Mutating a minibinder against an acyl-CoA thioesterase

The surface that this binder covers on its target, an acyl-CoA thioesterase from Gemmatimonadales, consists of a stretch of β-sheet, the N-terminal loop leading into it, and a small patch of a nearby helix. It offers exposed backbone, charged side chains and some nonpolar surface. Every structure and outcome described here comes from computational prediction, and none has been measured.

Target sequence: MSSDLGRSRDNAFRIHLTVAASDLDEMRHVNNVVYVQWVLQAAVAHWETVAPAATRAELAWAARRHEIDYLLPAFLGDEIMVVTWIGGAEGLTFERFAEVRFADGRVAAKSRTLWVPIDPRTGRPKRVSAEVRGLFSV

Starting binder sequence: SKLEKIFRKAQRIVEAAKAGEKLEKSKVKLVLNAFENVLEKEKTKKAKKALKKVVKVHREVQKDSSKSEFLLQELADFFAKDIFGLQ

The binder is a helical protein of 87 residues. Its second helix runs past target residues Asp10 to His16 and also reaches Thr49, while its third helix meets target His16 and Glu79. Each candidate is made from the parent sequence, meaning the best design so far, and is compared with it.

The first candidate, Q62Y+S65P, ranks far worse than the starting design. Binder Gln62, in helix 3, hydrogen-bonds to the backbone of target His16, while Ser65, in helix 4, has no lasting contact. The mutant cannot be placed reliably on the target. Tyrosine may fit poorly where the amide sat, or proline may disturb its helix, and the pair is discarded.

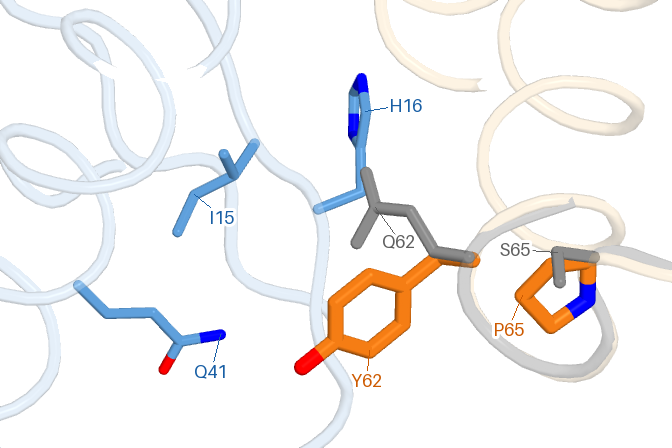
Q62Y+S65P is laid onto the parent's pose near target Ile15, His16 and Gln41, with old side chains gray, new ones orange and target residues blue. Each close-up shows one of several predicted models, with close polar atoms joined by dashes; the text counts only contacts that most of the models share.

E36N+E40D also gives a large predicted loss. In the parent's helix 2, Glu36 lies against target Arg14 and His16 and hydrogen-bonds to the latter, and Glu40 forms salt bridges with target Arg14 and Arg101. Both replacements are shorter by a methylene group and may fall short of these partners, although no dependable complex emerges to show it.

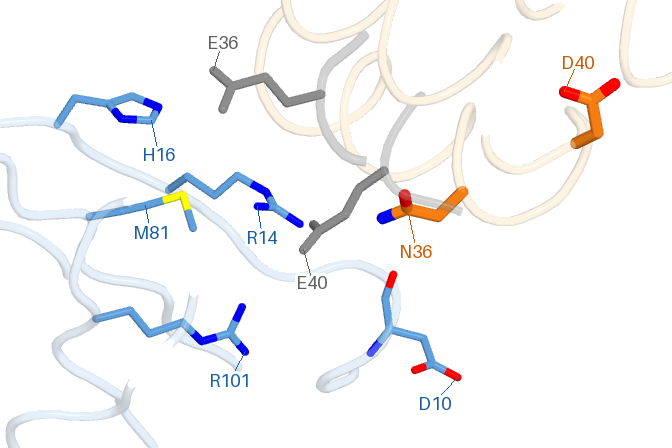
E36N+E40D is overlaid on the parent's pose beside target Arg14, His16 and Arg101.

With E40R+H58T, the binder is far inferior by the score. The first mutation reverses the charge facing target Arg14 and Arg101, and the second removes the helix 3 ring that rests against target His16. The binding geometry becomes uncertain, and the loss cannot be assigned to either mutation alone.

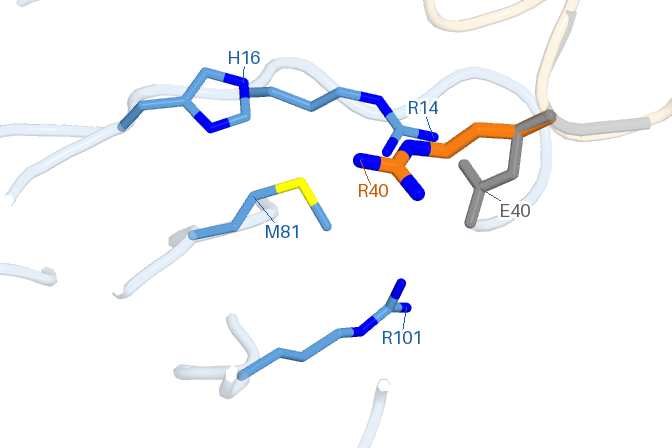
E40R appears on the parent's pose with target Arg14, Met81 and Arg101.

E36N+K41R underperforms badly in silico. Binder Lys41, in helix 2, touches target Asp10 and hydrogen-bonds to its backbone. Arginine preserves the charge, yet the candidate finds no convincing placement. The recurrence of E36N casts suspicion on shortening Glu36, though the bulkier tip of arginine could also contribute.

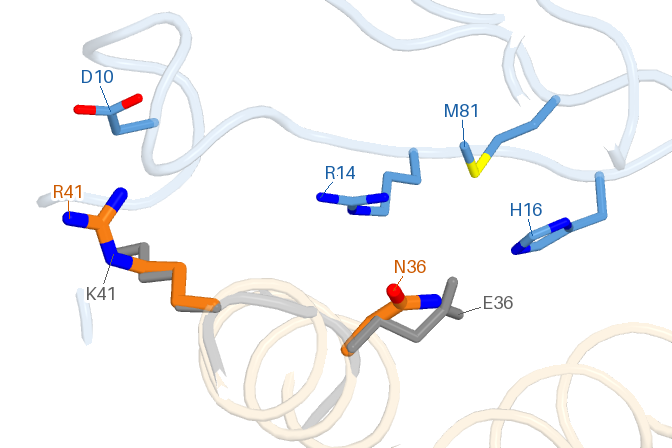
E36N+K41R is superimposed on the parent's pose near target Asp10, Arg14 and His16.

The candidate N33L+E40K ranks far worse. Binder Asn33, in helix 2, sits against target Leu5 and Phe13 and hydrogen-bonds to the backbone of Arg14. Leucine is similar in size but cannot make that bond, and lysine cannot pair with the target's arginines as Glu40 does. The missing backbone bond is a plausible cause, but the modelled complex is too uncertain to confirm it.

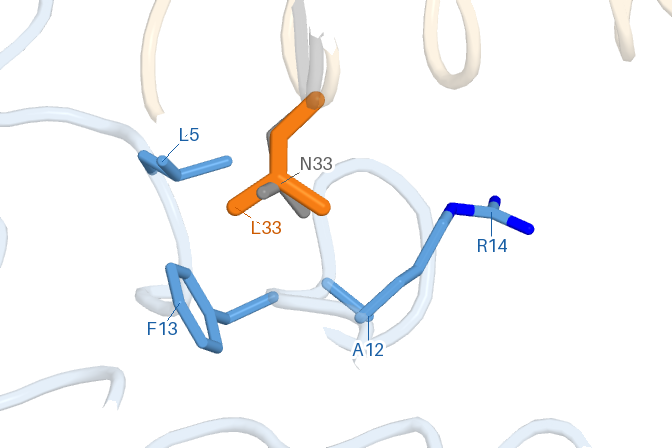
N33L is set on the parent's pose among target Leu5, Phe13 and Arg14.

A large predicted loss follows E40Q+Q62E as well. These mutations nearly preserve shape while moving a negative charge from binder position 40 to 62, and the binder's position on the target is left unresolved. Unlike glutamine, charged glutamate cannot donate a hydrogen bond, which may matter beside the backbone of target His16.

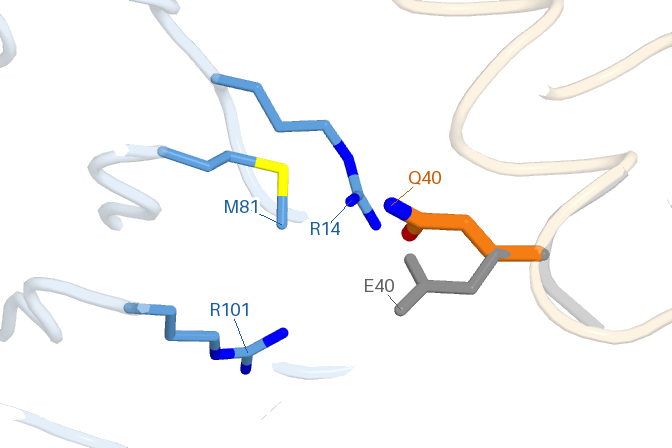
E40Q is drawn on the parent's pose with target Arg14, Met81 and Arg101.

H58F+R59S is far inferior by the score, so the starting design remains the parent sequence. Binder His58 and Arg59 both lean on target His16, and Arg59 also forms a salt bridge with target Glu79. Phenylalanine retains a ring without its polar atoms, while serine has neither the reach nor the charge of arginine. Either change could explain why no reliable docking results.

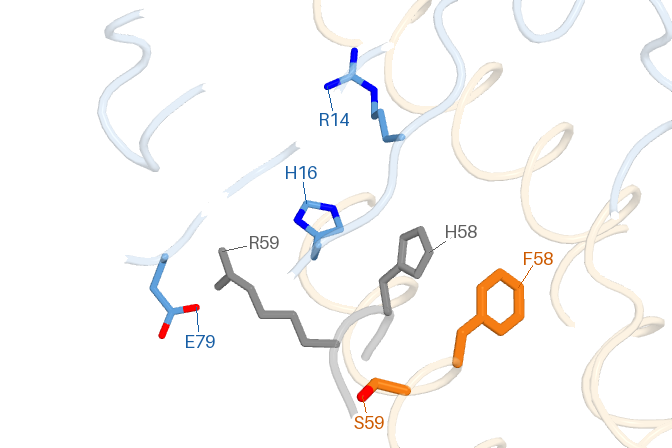
H58F+R59S is laid onto the parent's pose next to target Arg14, His16 and Glu79.

E4L+K9E ranks better and becomes the parent sequence. Both positions lie in binder helix 1. Position 4 has no persistent target contact before or after, and Glu9 touches target Met1 as Lys9 did. Elsewhere, binder Gln62 gains packing against target His16. These small differences do not clearly explain the improvement.

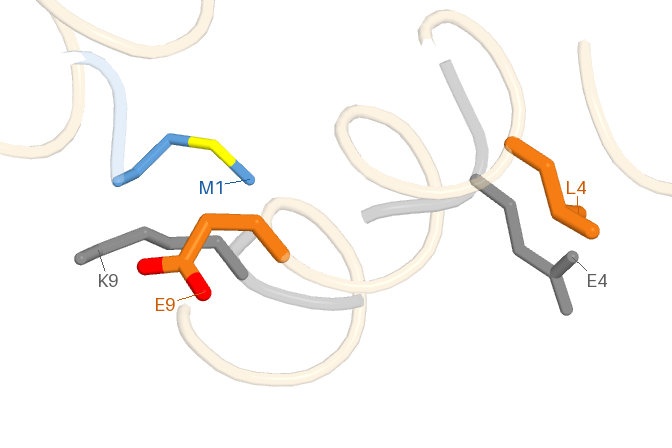
E4L+K9E is shown with target Met1.

K29I+E42V outperforms this parent by a wide margin in silico, and both mutations are carried forward. Lys29, in binder helix 2, only grazes target Thr49, whereas Ile29 settles against both Thr49 and Phe13. A branched hydrocarbon suits an aromatic ring and a threonine methyl group, so this packing is a likely source of the gain. Binder position 42 lies in a loop and has no sustained target contact in either form, but an indirect contribution cannot be excluded. Meanwhile, binder Glu36 trades a salt bridge with target Arg14 for packing against His16.

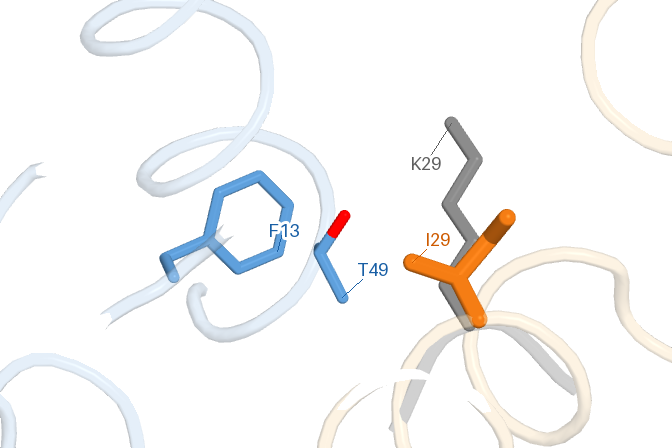
K29I is shown beside target Phe13 and Thr49.

N33V+V55Q brings a predicted loss. Binder Val33 still touches target Phe13 but gives up the contact with Leu5 and the hydrogen bond to the Arg14 backbone. In helix 3, Gln55 lies against target His16 as valine did. Binder Glu9 also leaves target Met1, and binder Glu36 stops packing against His16. The changes at position 33 offer the more direct explanation, since valine has no polar group for the backbone.

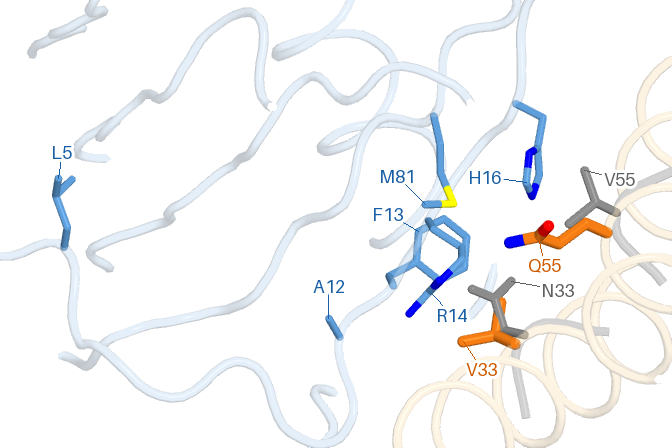
N33V+V55Q is shown with target Leu5, Phe13, Arg14 and His16.

L30V+E40R is superior by the score and becomes the new parent sequence. In binder helix 2, Leu30 contacts target Ser2, Leu5 and Thr49, while the smaller Val30 contacts Met1 and Leu5. Binder Arg40 surrenders the salt bridges to target Arg14 and Arg101 and instead lies along Arg14 and Met81, despite the nearby like charge. Its long chain and flat guanidinium group may pack well enough to offset the repulsion, or Val30 may supply the gain. Either way, the Glu40 salt bridges are dispensable here, which suggests that H58T contributed to the earlier loss with E40R, although that parent was different.

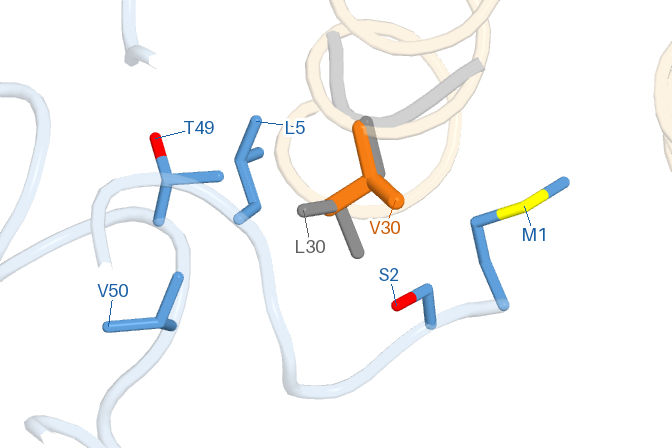
L30V is shown among target Met1, Ser2, Leu5 and Thr49.

The pair V30L+R40L ranks worse. Binder Leu30 recovers target Thr49 while keeping Met1 and Leu5, but Leu40 scarcely reaches target Arg14 and loses Met81. Binder Glu36 regains its salt bridge with Arg14, without rescuing the candidate. One reading is that position 40 benefits from a long side chain, though the return to leucine at 30 may also carry a cost.

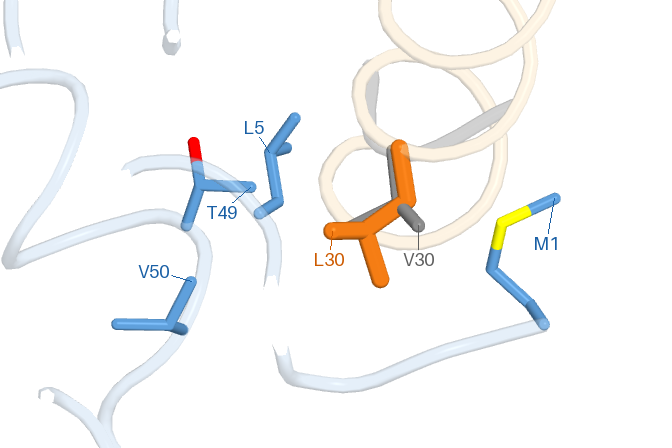
V30L is shown near target Met1, Leu5 and Thr49.

N37I+H58D produces a large predicted loss. Binder Asn37, in helix 2, hydrogen-bonds to target Asn11, Arg14 and the backbone of Ala12, whereas isoleucine keeps only the packing against Asn11. Binder Asp58 still touches target His16. The disruption spreads, as binder Lys41 loses its bond to the target Asp10 backbone and binder Gln62 loses its hold on His16, although the salt bridge from Glu36 to target Arg14 returns. The Asn37 amide probably helps to align the wider interface, but its role is not isolated.

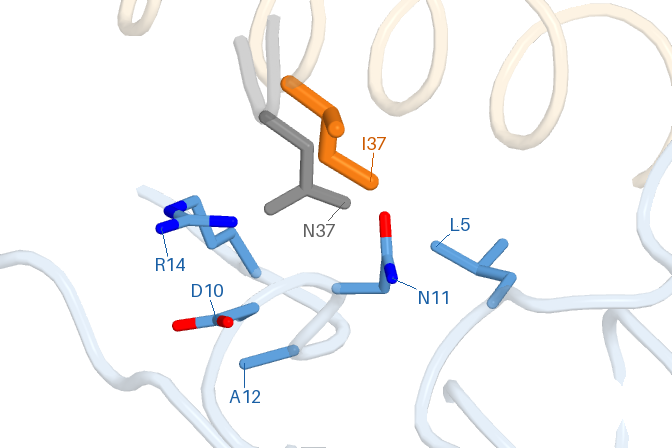
N37I is shown with target Asp10, Asn11, Ala12 and Arg14.

In silico, N33S+E36Y greatly underperforms the parent sequence. No trustworthy arrangement of the two proteins is found. Serine may be too short to reach the target Arg14 backbone as Asn33 does, and tyrosine puts a bulky ring where Glu36 hydrogen-bonds to target His16.

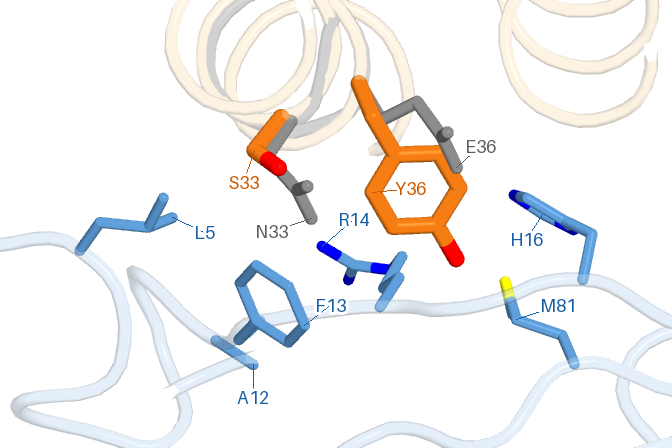
N33S+E36Y is overlaid on the parent's pose near target Phe13, Arg14 and His16.

K41H+H58G ranks far worse. Binder His41 merely brushes target Asp10, without lysine's backbone hydrogen bond, and Gly58 has no side chain to lay against target His16. Binder Gln62 also loses packing against target Ile15 and His16, while binder Glu36 again pairs with target Arg14. Both helices thus give up contacts, and glycine may additionally loosen helix 3.

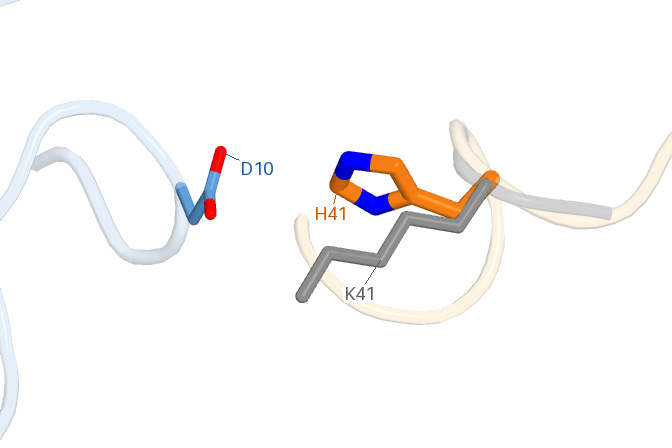
K41H is shown beside target Asp10.

N33R+E36R is far inferior by the score and is not kept. Long, positive side chains replace the binder residues that hydrogen-bond to the target's Arg14 backbone and His16. Crowding and lost hydrogen bonds are reasonable explanations, but without a credible complex they remain inferences.

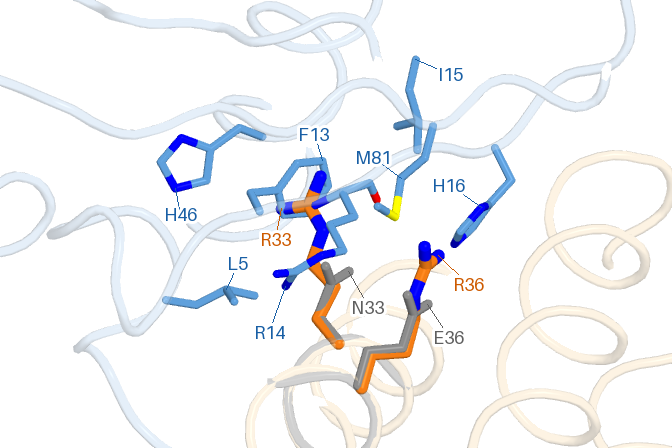
N33R+E36R is superimposed on the parent's pose by target Leu5, Phe13, Arg14 and His16.

The best design overall carries E4L+K9E+K29I+L30V+E40R+E42V. It ranks far better than the starting design, and its interface is predicted with confidence.

Final binder sequence: SKLLKIFREAQRIVEAAKAGEKLEKSKVIVVLNAFENVLRKVKTKKAKKALKKVVKVHREVQKDSSKSEFLLQELADFFAKDIFGLQ

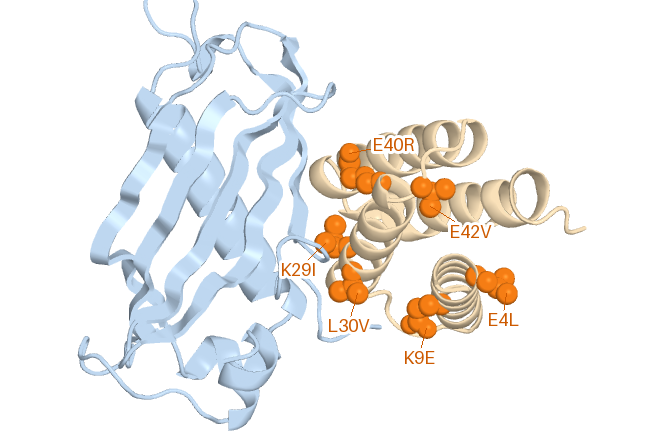
The final complex shows the target in pale blue and the binder in pale orange, with side chains that differ from the start as orange spheres.

The predictions favor a binder whose second helix presents well-fitted polar side chains to the target segment from Asp10 to His16. Asparagines at binder positions 33 and 37 and lysine at 41 hydrogen-bond to the target backbone, and glutamate at 36 bonds to target His16. From helix 3, binder Val55, His58, Arg59 and Gln62 surround that same histidine, with Arg59 pairing with target Glu79 and Gln62 bonding to the backbone. Every candidate that alters one of these positions ranks worse, although the paired mutations leave their individual importance uncertain.

Beside this polar core, the predictions favor branched nonpolar side chains, with binder Ile29 against target Phe13 and Thr49 and binder Val30 against target Met1 and Leu5. Position 40 accommodates a long arginine across target Arg14 and Met81, so charge matching alone is a poor guide there. The changes to avoid are nonpolar or differently sized replacements for the hydrogen-bonding residues, and mutations that strip away the side chains around target His16.